A phenylalanine near the end of a helix is the most distinctive residue of this site, an aromatic ring among otherwise aliphatic and polar side chains. It belongs to an HTH hxlR-type domain-containing protein from Nitrosomonadaceae, and the sequence used may represent one domain of that protein. The binder was a 116-residue nanobody, numbered sequentially rather than by an antibody scheme.

Target: MDKQDQIYRSLCPVSCALDILGDKWTLLVLRDIIFMRKRYFREFLVSSEKIASNILSDRLKKLEAADIILRRQDPHNERRIIYAVTEKGLDLIPTILELLRWGAKYEVENSKHDELIRQFDLNPQILIAEIRSSLLIGRI

Starting nanobody: EVQLVESGGGLVQAGGSLGLSCSASGLIFRDYMMGWYRQAPGKQREFVARINDNGIITYADTVKGRFTISRDNAKNTVYLQMNSLKPEDTAVYYCSSSKDFVDFYWGQGTLVTVSS

Computed backbone of the complex, before any changes:
């Protein structure tokens, strides 16, 4: 909203969020960074949804431009780029958890996610805090 | 293949203490979040404690201050020290491991009975 390279269709906050997040790949990239703790471009390519490399590159650039993720050199290998989530991006954890819960309730039966959903149902704030803390390595 | 083997369960009097351990194999242990869950008869499995790969610890409110989780990366082992045990702590205790928040591995469980 406050950047010249971001033009919104309206001032509705849901609409503004969808202008950034509203395709079938962007939230899945965030799922992979946040819940699967992927860091490298190659890790994102091995998603079950089989994202193409050009689409992945575009979505990572879009997320970086929106200050949802950042990119930096791996401190243990300066030839590798790692991707990390910002505080703005961490605030999307509940959003992705609610999508997961909704999809598991109505659209697919998959026991793989049962434990995560159960923890979210029982104590969402503990789960959210734990996920946030798991992503803070290297921040200081 | 990932294998988790719990030990240390048994019968203990209320107010007593018991230490559980879980040996892990088939994984790069230092990369995994390790945890303990429990299931009492007729109830859903509930979270007890977790220690992530960065050493950050989370407890369920019902055990906070009484239970202590720790890990030894050199021995591929996670521990649960249980103090001030109550009859309500009676359950099968399960070791868990996960590299992410999606795919969890489970042990066979060890029974803890707290008698009044």
């Amino acid at each position: 909203m406050d950047k010249q390279d971001q033009i919104y269709r309206s001032l509705c906050p849901v609409s503004c969020a969808l202008d950034i997040l509203g395709d079938k790949w962007t939230l899945l990239v965030l799922r992979d960074i946040i819940f699967m703790r992927k860091r490298y471009f190659r890790e994102f390519l091995v998603s079950s949804e089989k994202i193409a490399s050009n689409i992945l590159s575009d979505r990572l650039k879009k997320l970086e431009a929106a200050d949802i993720i950042l990119r930096r050199q791996d401190p243990h290998n300066e030839r590798r780029i790692i991707y990390a989530v910002t505080e703005k991006g961490l605030d999307l954890i509940p959003t992705i958890l609610e999508l997961l819960r909704w999809g598991a309730k109505y659209e697919v039966e998959n026991s793989k996610h049962d434990e995560l959903i159960r923890q979210f149902d029982l104590n969402p704030q503990i789960l959210i805090a734990e996920i946030r803390s798991s992503l803070l390595i290297g921040r200081i | 293949e990932v294998q988790l083997v719990e030990s240390g369960g048994g019968l203990v009097q209320a107010g007593g203490s018991l230490g559980l351990s879980c040996s892990a194999s088939g994984l790069i242990f230092r990369d995994y979040m390790m945890g303990w869950y429990r299931q009492a008869p007729g109830k859903q499995r509930e979270f007890v404690a977790r220690i992530n790969d960065n050493g950050i610890i989370t407890y369920a409110d019902t055990v906070k201050g009484r239970f202590t989780i720790s890990r030894d990366n050199a021995k591929n082992t996670v521990y649960l020290q249980m103090n001030s045990l109550k009859p309500e702590d009676t359950a099968v205790y399960y070791c868990s491991s996960s590299k992410d928040f999606v795919d969890f591995y489970w042990g066979q469980g060890t029974l803890v009975t707290v008698s009044s």

All structures and changes in binding were computed, and none was checked by experiment. In each round a script made one or more swaps in the working design, the best so far, and the variant was compared with it.

## Round 1: R50H

R50H replaced an arginine in the binder's CDR2. The starting design had no reliable pose, so no contacts could be assigned to Arg50. The variant scored below the start. It also lacked a dependable pose, leaving no structural explanation, and the swap was dropped.

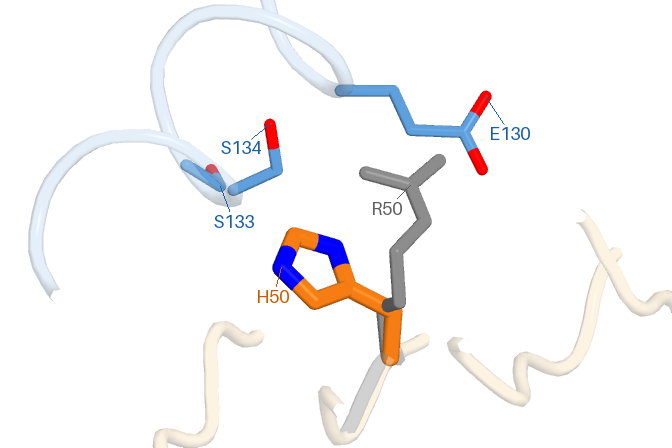
R50H near target Glu130, Ser133 and Ser134, with the old binder laid onto the new pose, the old side chain gray, the new one orange and target residues blue. Here and below, any dashes link polar atoms that lie close in one sampled model; a bond that most other predictions lack is treated as absent in the text.

## Round 2: D100M

D100M changed an aspartate in CDR3 whose partners were likewise unknown. The modelled interaction stayed about the same. Met100 lay against target Phe35 and Arg37, plausible neighbours for a flexible nonpolar chain, but this brought no clear advantage and Asp100 stayed.

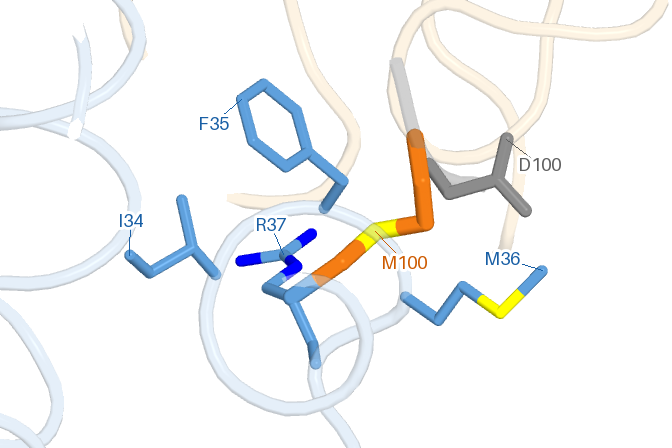
D100M beside target Ile34, Phe35, Met36 and Arg37.

## Round 3: N54M/I56T/F101P

N54M/I56T/F101P altered CDR2 and CDR3 together, at positions with no established contacts. The combination was expected to hurt and was discarded. No trustworthy pose emerged. Proline restricts a loop's backbone and lacks an amide hydrogen, but the loss could not be pinned on any one swap.

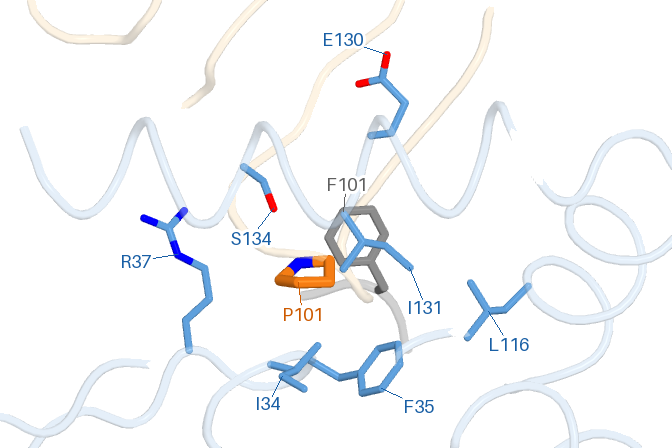
F101P with target Phe35, Leu116, Glu130, Ile131 and Ser134.

## Round 4: K99Y/F101I/V102S

K99Y/F101I/V102S rewrote much of CDR3, still without a pose to show what the old residues touched. The modelled interaction got weaker. Its geometry remained too uncertain to say why, and the starting sequence continued as the working design.

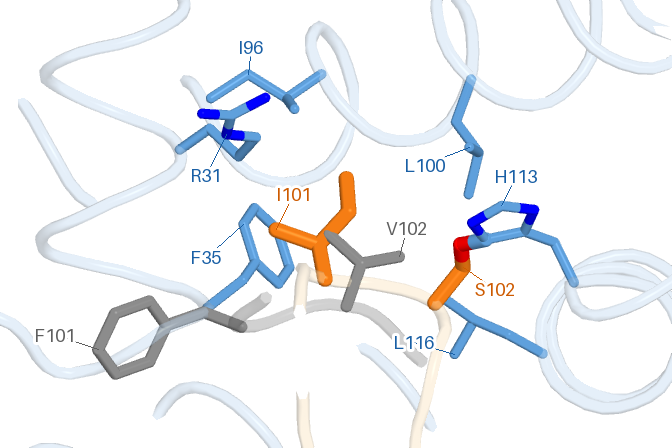
F101I and V102S near target Phe35, His113 and Leu116, with the old binder laid onto the new pose.

## Round 5: F101W

F101W enlarged the aromatic side chain in CDR3, where Phe101 had no assignable partners. This variant scored far above the start and became the working design.

The nanobody now had a credible pose, with Trp101 packed against target Leu116, Leu127, Ile131 and Glu130. The broad indole probably covered this largely hydrophobic patch more fully than a phenyl ring could. Because the swap came alone, the gain could be credited to it.

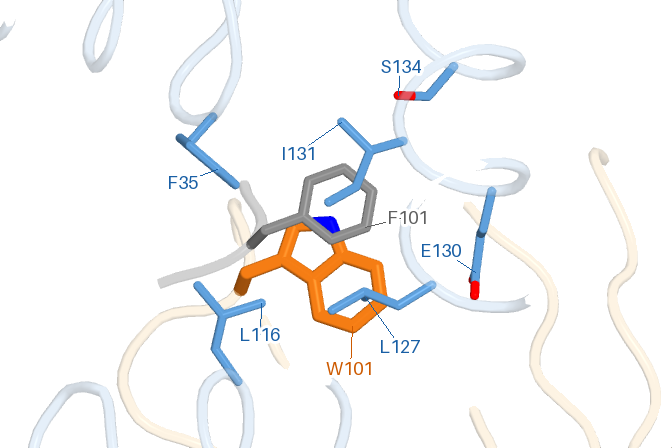
F101W among target Phe35, Leu116, Leu127, Glu130, Ile131 and Ser134.

## Round 6: D100N

D100N removed the charge from binder Asp100, which rested on target Met36. Predicted binding was essentially unchanged. Asn100 made the same contact, suggesting that charge mattered little here, and the swap was not kept.

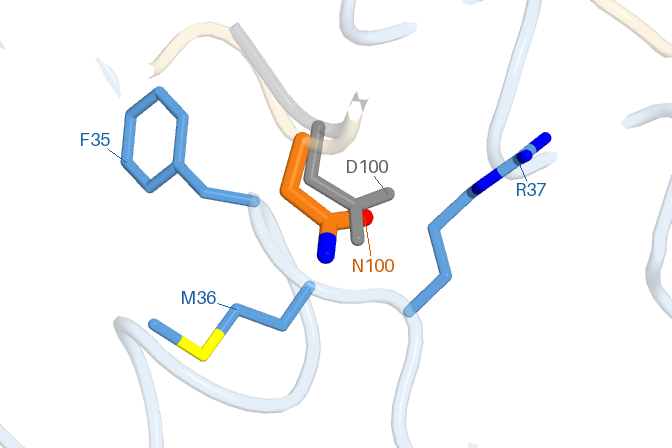
D100N next to target Phe35, Met36 and Arg37.

## Round 7: R50Y/D100T/D103N

R50Y/D100T/D103N neutralized three charged binder residues. Arg50 had formed a salt bridge with target Glu130, Asp100 had touched Met36, and Asp103 had lain against Lys112 with a hydrogen bond between their backbones. The modelled interaction became much weaker, and the set was rejected.

Tyr50 only grazed Glu130, Thr100 stayed on Met36, and Asn103 had no lasting partner. The pose shifted, bringing binder Met33, Tyr37 and Phe47 into new contacts while Trp101 left target Leu116. Losing the salt bridge was a likely contributor, consistent with histidine's poor showing at position 50, though the swaps were not separated.

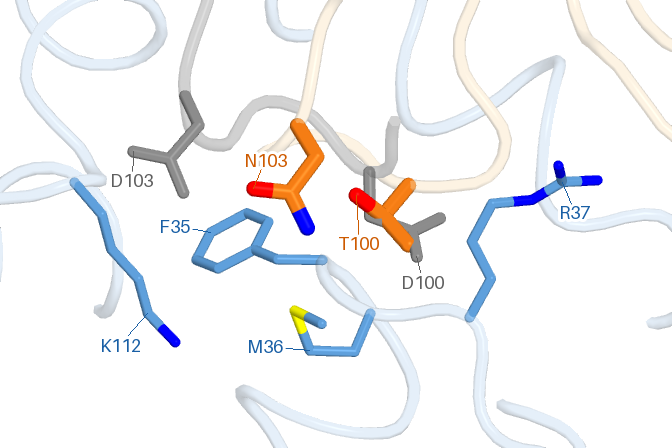
D100T and D103N with target Phe35, Met36, Arg37 and Lys112.

## Round 8: I56Y

I56Y put an aromatic ring in place of CDR2 Ile56, which packed against target Ser134 and Ile137. The result scored below the working design and was set aside. Tyr56 lay on Glu130 and Ser133 instead. In this pose, giving up the nonpolar contact with Ile137 may have cost more than was recovered, even with a new salt bridge from binder Asp103 to target Lys112.

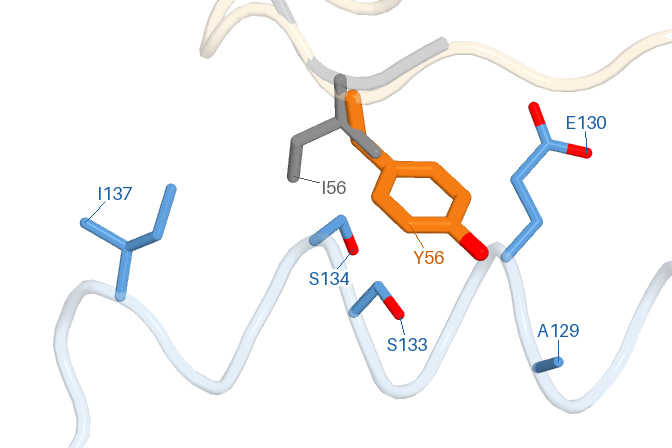
I56Y near target Glu130, Ser133, Ser134 and Ile137.

## Round 9: K99R/W101L

K99R/W101L changed binder Lys99, which had no steady partner, and Trp101, which covered target Leu116, Leu127, Glu130 and Ile131. The pair was expected to hurt badly and was not adopted. The pose became unreliable again. Leucine was probably too small for the patch, as every variant without tryptophan here had fallen short, although Arg99 may have shared the blame.

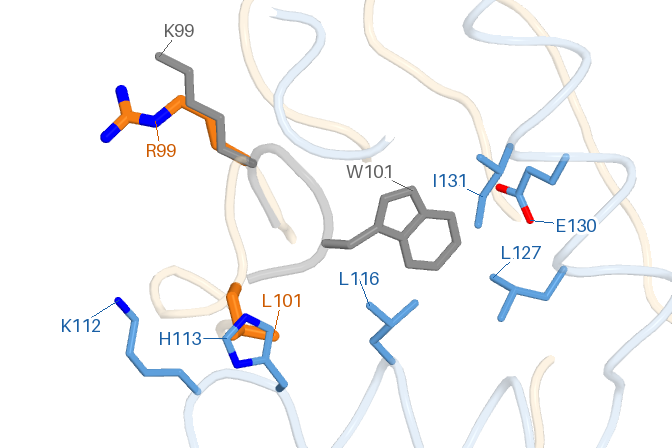
W101L and K99R near target Lys112, Leu116, Leu127 and Ile131, with the variant laid onto the earlier design's pose.

## Round 10: M33F/N52L/D100N

M33F/N52L/D100N involved all three CDRs. Binder Met33 had only brushed target Glu130, Asn52 had scarcely reached Ser134, and Asp100 had sat on Met36. The modelled interaction got stronger, and all three swaps entered the working design.

Phe33 packed against target Arg37 and Ser134, Leu52 against Ser133 and Ser134, and Asn100 still against Met36. The pose shifted: Trp101 left Leu116 and Asp103 lost its backbone bond to Lys112. New hydrogen bonds joined binder Asn54 to the backbone of target Ser133, the Lys99 backbone to Arg37, and the Trp101 backbone to that of Phe35. Since D100N alone had been neutral, fuller packing at positions 33 and 52 was the likelier cause, though neither swap was isolated.

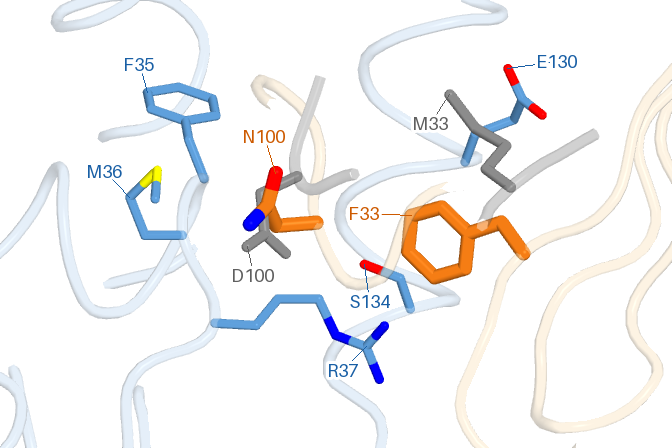
D100N and M33F with target Phe35, Met36, Arg37, Glu130 and Ser134.

## Round 11: I56Y/T58A

I56Y/T58A changed two CDR2 residues. Ile56 now touched only target Ser133, while Thr58 packed against Glu130 and hydrogen-bonded to it. Together the swaps were expected to help, and both were carried forward.

Tyr56 spanned Glu130 and Ser133, and Ala58 kept touching Glu130 without the hydrogen bond. Why had tyrosine fared differently in round 8? By now Ile56 had no Ile137 contact to lose, and the smaller alanine may also have made room for the ring. The two explanations could not be told apart.

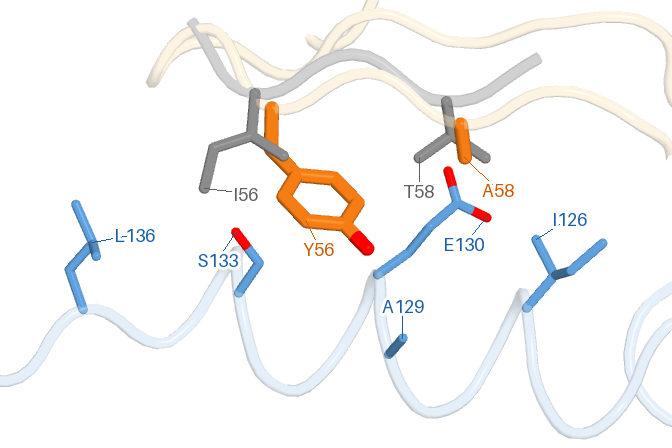
I56Y and T58A beside target Ile126, Ala129, Glu130 and Ser133.

## Round 12: N54L

N54L replaced the binder amide that hydrogen-bonded to the backbone of target Ser133. The variant scored level with the working design, so Asn54 remained. Leu54 only skimmed Ser133, Ser134 and Leu136. Either the bond was worth little or these light contacts offset its loss.

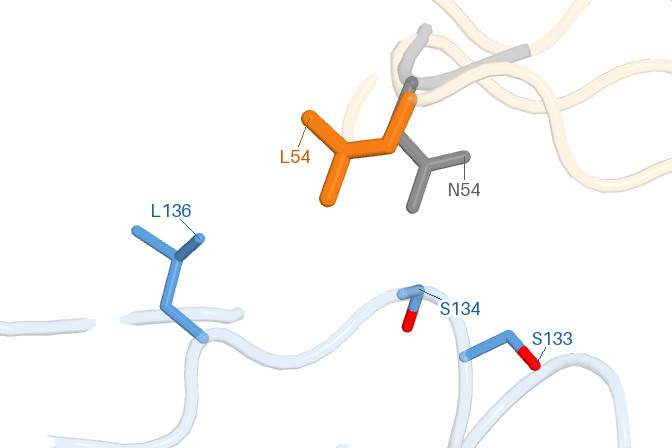
N54L near target Ser133, Ser134 and Leu136.

## Round 13: F33Y

F33Y added a hydroxyl to the binder ring that lay against target Arg37 and Ser134. The modelled interaction weakened, and phenylalanine was retained.

Tyr33 packed on Arg37 and hydrogen-bonded to it but left Ser134. Binder Lys99 lost its backbone bond to Arg37, and Trp101 lost its bonds to Phe35 and Ser134. The hydroxyl seemed to disturb the seating of CDR3, which new contacts from binder Asn100, Trp101 and Asp103 did not make up for.

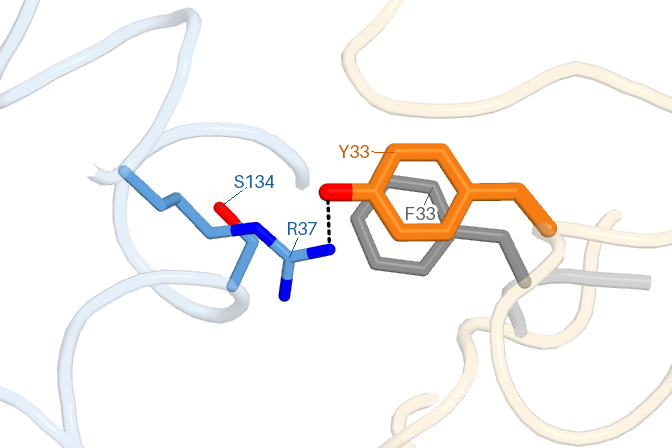
F33Y with target Arg37 and Ser134.

## Round 14: F104Y

F104Y made the same addition to CDR3 Phe104, which rested on target Glu115. It was expected neither to help nor to hurt, and was not kept. Tyr104 held the same contact, so the hydroxyl apparently added little. Elsewhere binder Asn54 gained a hydrogen bond to target Ser133, and Val102 slipped off Phe35.

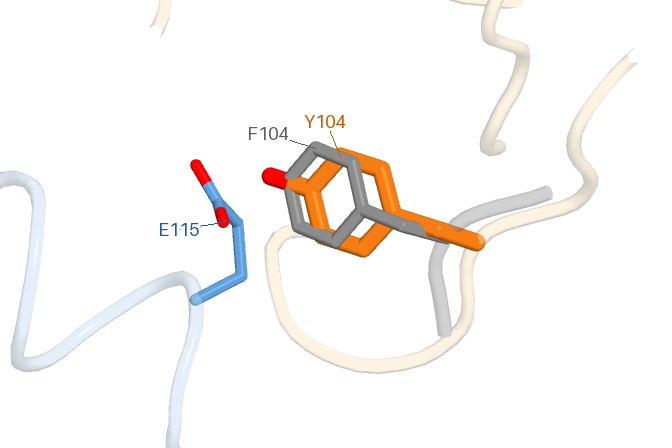
F104Y beside target Glu115.

## Round 15: D53N/N54W/N100D

D53N/N54W/N100D changed binder Asp53, salt-bridged to target Arg37; Asn54, bonded to the Ser133 backbone; and Asn100, resting on Met36. The variant scored below the working design and was discarded. Neither Asn53 nor Trp54 held a steady contact, while Asp100 touched Met36 and Arg37. Earlier single swaps at 54 and 100 had been neutral, making the lost salt bridge the leading suspect, though tryptophan's bulk could also have mattered.

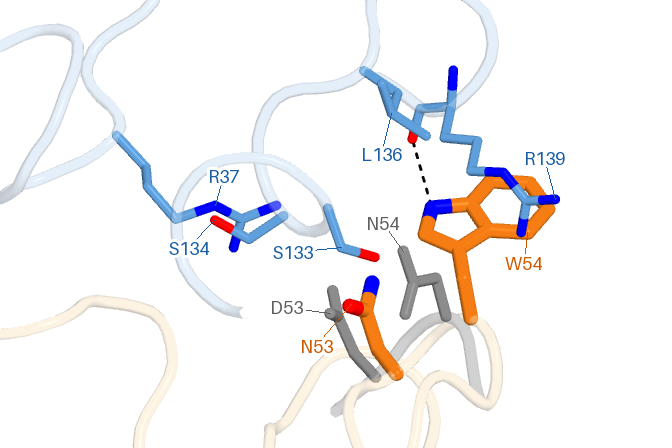
N54W and D53N near target Arg37, Ser133, Ser134 and Leu136.

## What the target wants

The best design came from round 11 and carried M33F/N52L/I56Y/T58A/D100N/F101W. It scored far above the start, with a confidently predicted interface.

Final nanobody: EVQLVESGGGLVQAGGSLGLSCSASGLIFRDYFMGWYRQAPGKQREFVARILDNGYIAYADTVKGRFTISRDNAKNTVYLQMNSLKPEDTAVYYCSSSKNWVDFYWGQGTLVTVSS

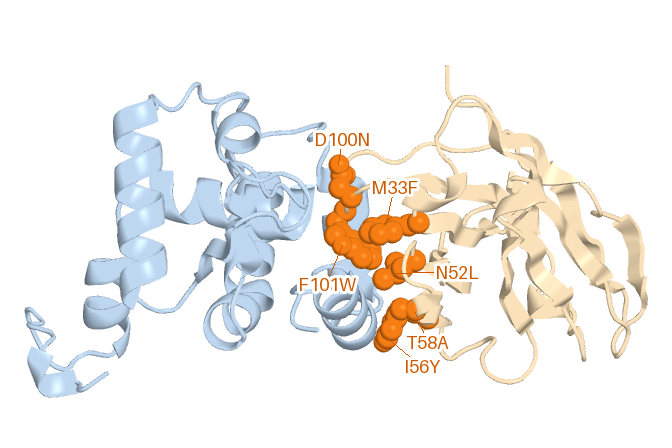
The final complex, target pale blue and binder pale orange, with side chains that differ from the start as orange spheres.

Above all, the predictions favored tryptophan at binder position 101, packed among target Phe35, Leu127, Glu130, Ile131 and Ser134 and hydrogen-bonded to Ser134 and the Phe35 backbone. Around it they favored phenylalanine at 33 and, as parts of combined swaps, leucine at 52 and tyrosine at 56 with alanine at 58.

Complementary charges appeared worth keeping: binder Arg50 against target Glu130, and Asp53 against Arg37. Binder Val102 on target Phe35 and Met36, and framework Tyr37, Arg45, Phe47 and Trp106 around target Glu115 and Gln119, also contributed contacts but were never tested individually. Positions 54, 100 and 104 tolerated the single swaps tried.

The models argued against a smaller residue at 101, a hydroxyl on the ring at 33, and neutralizing either CDR2 salt bridge.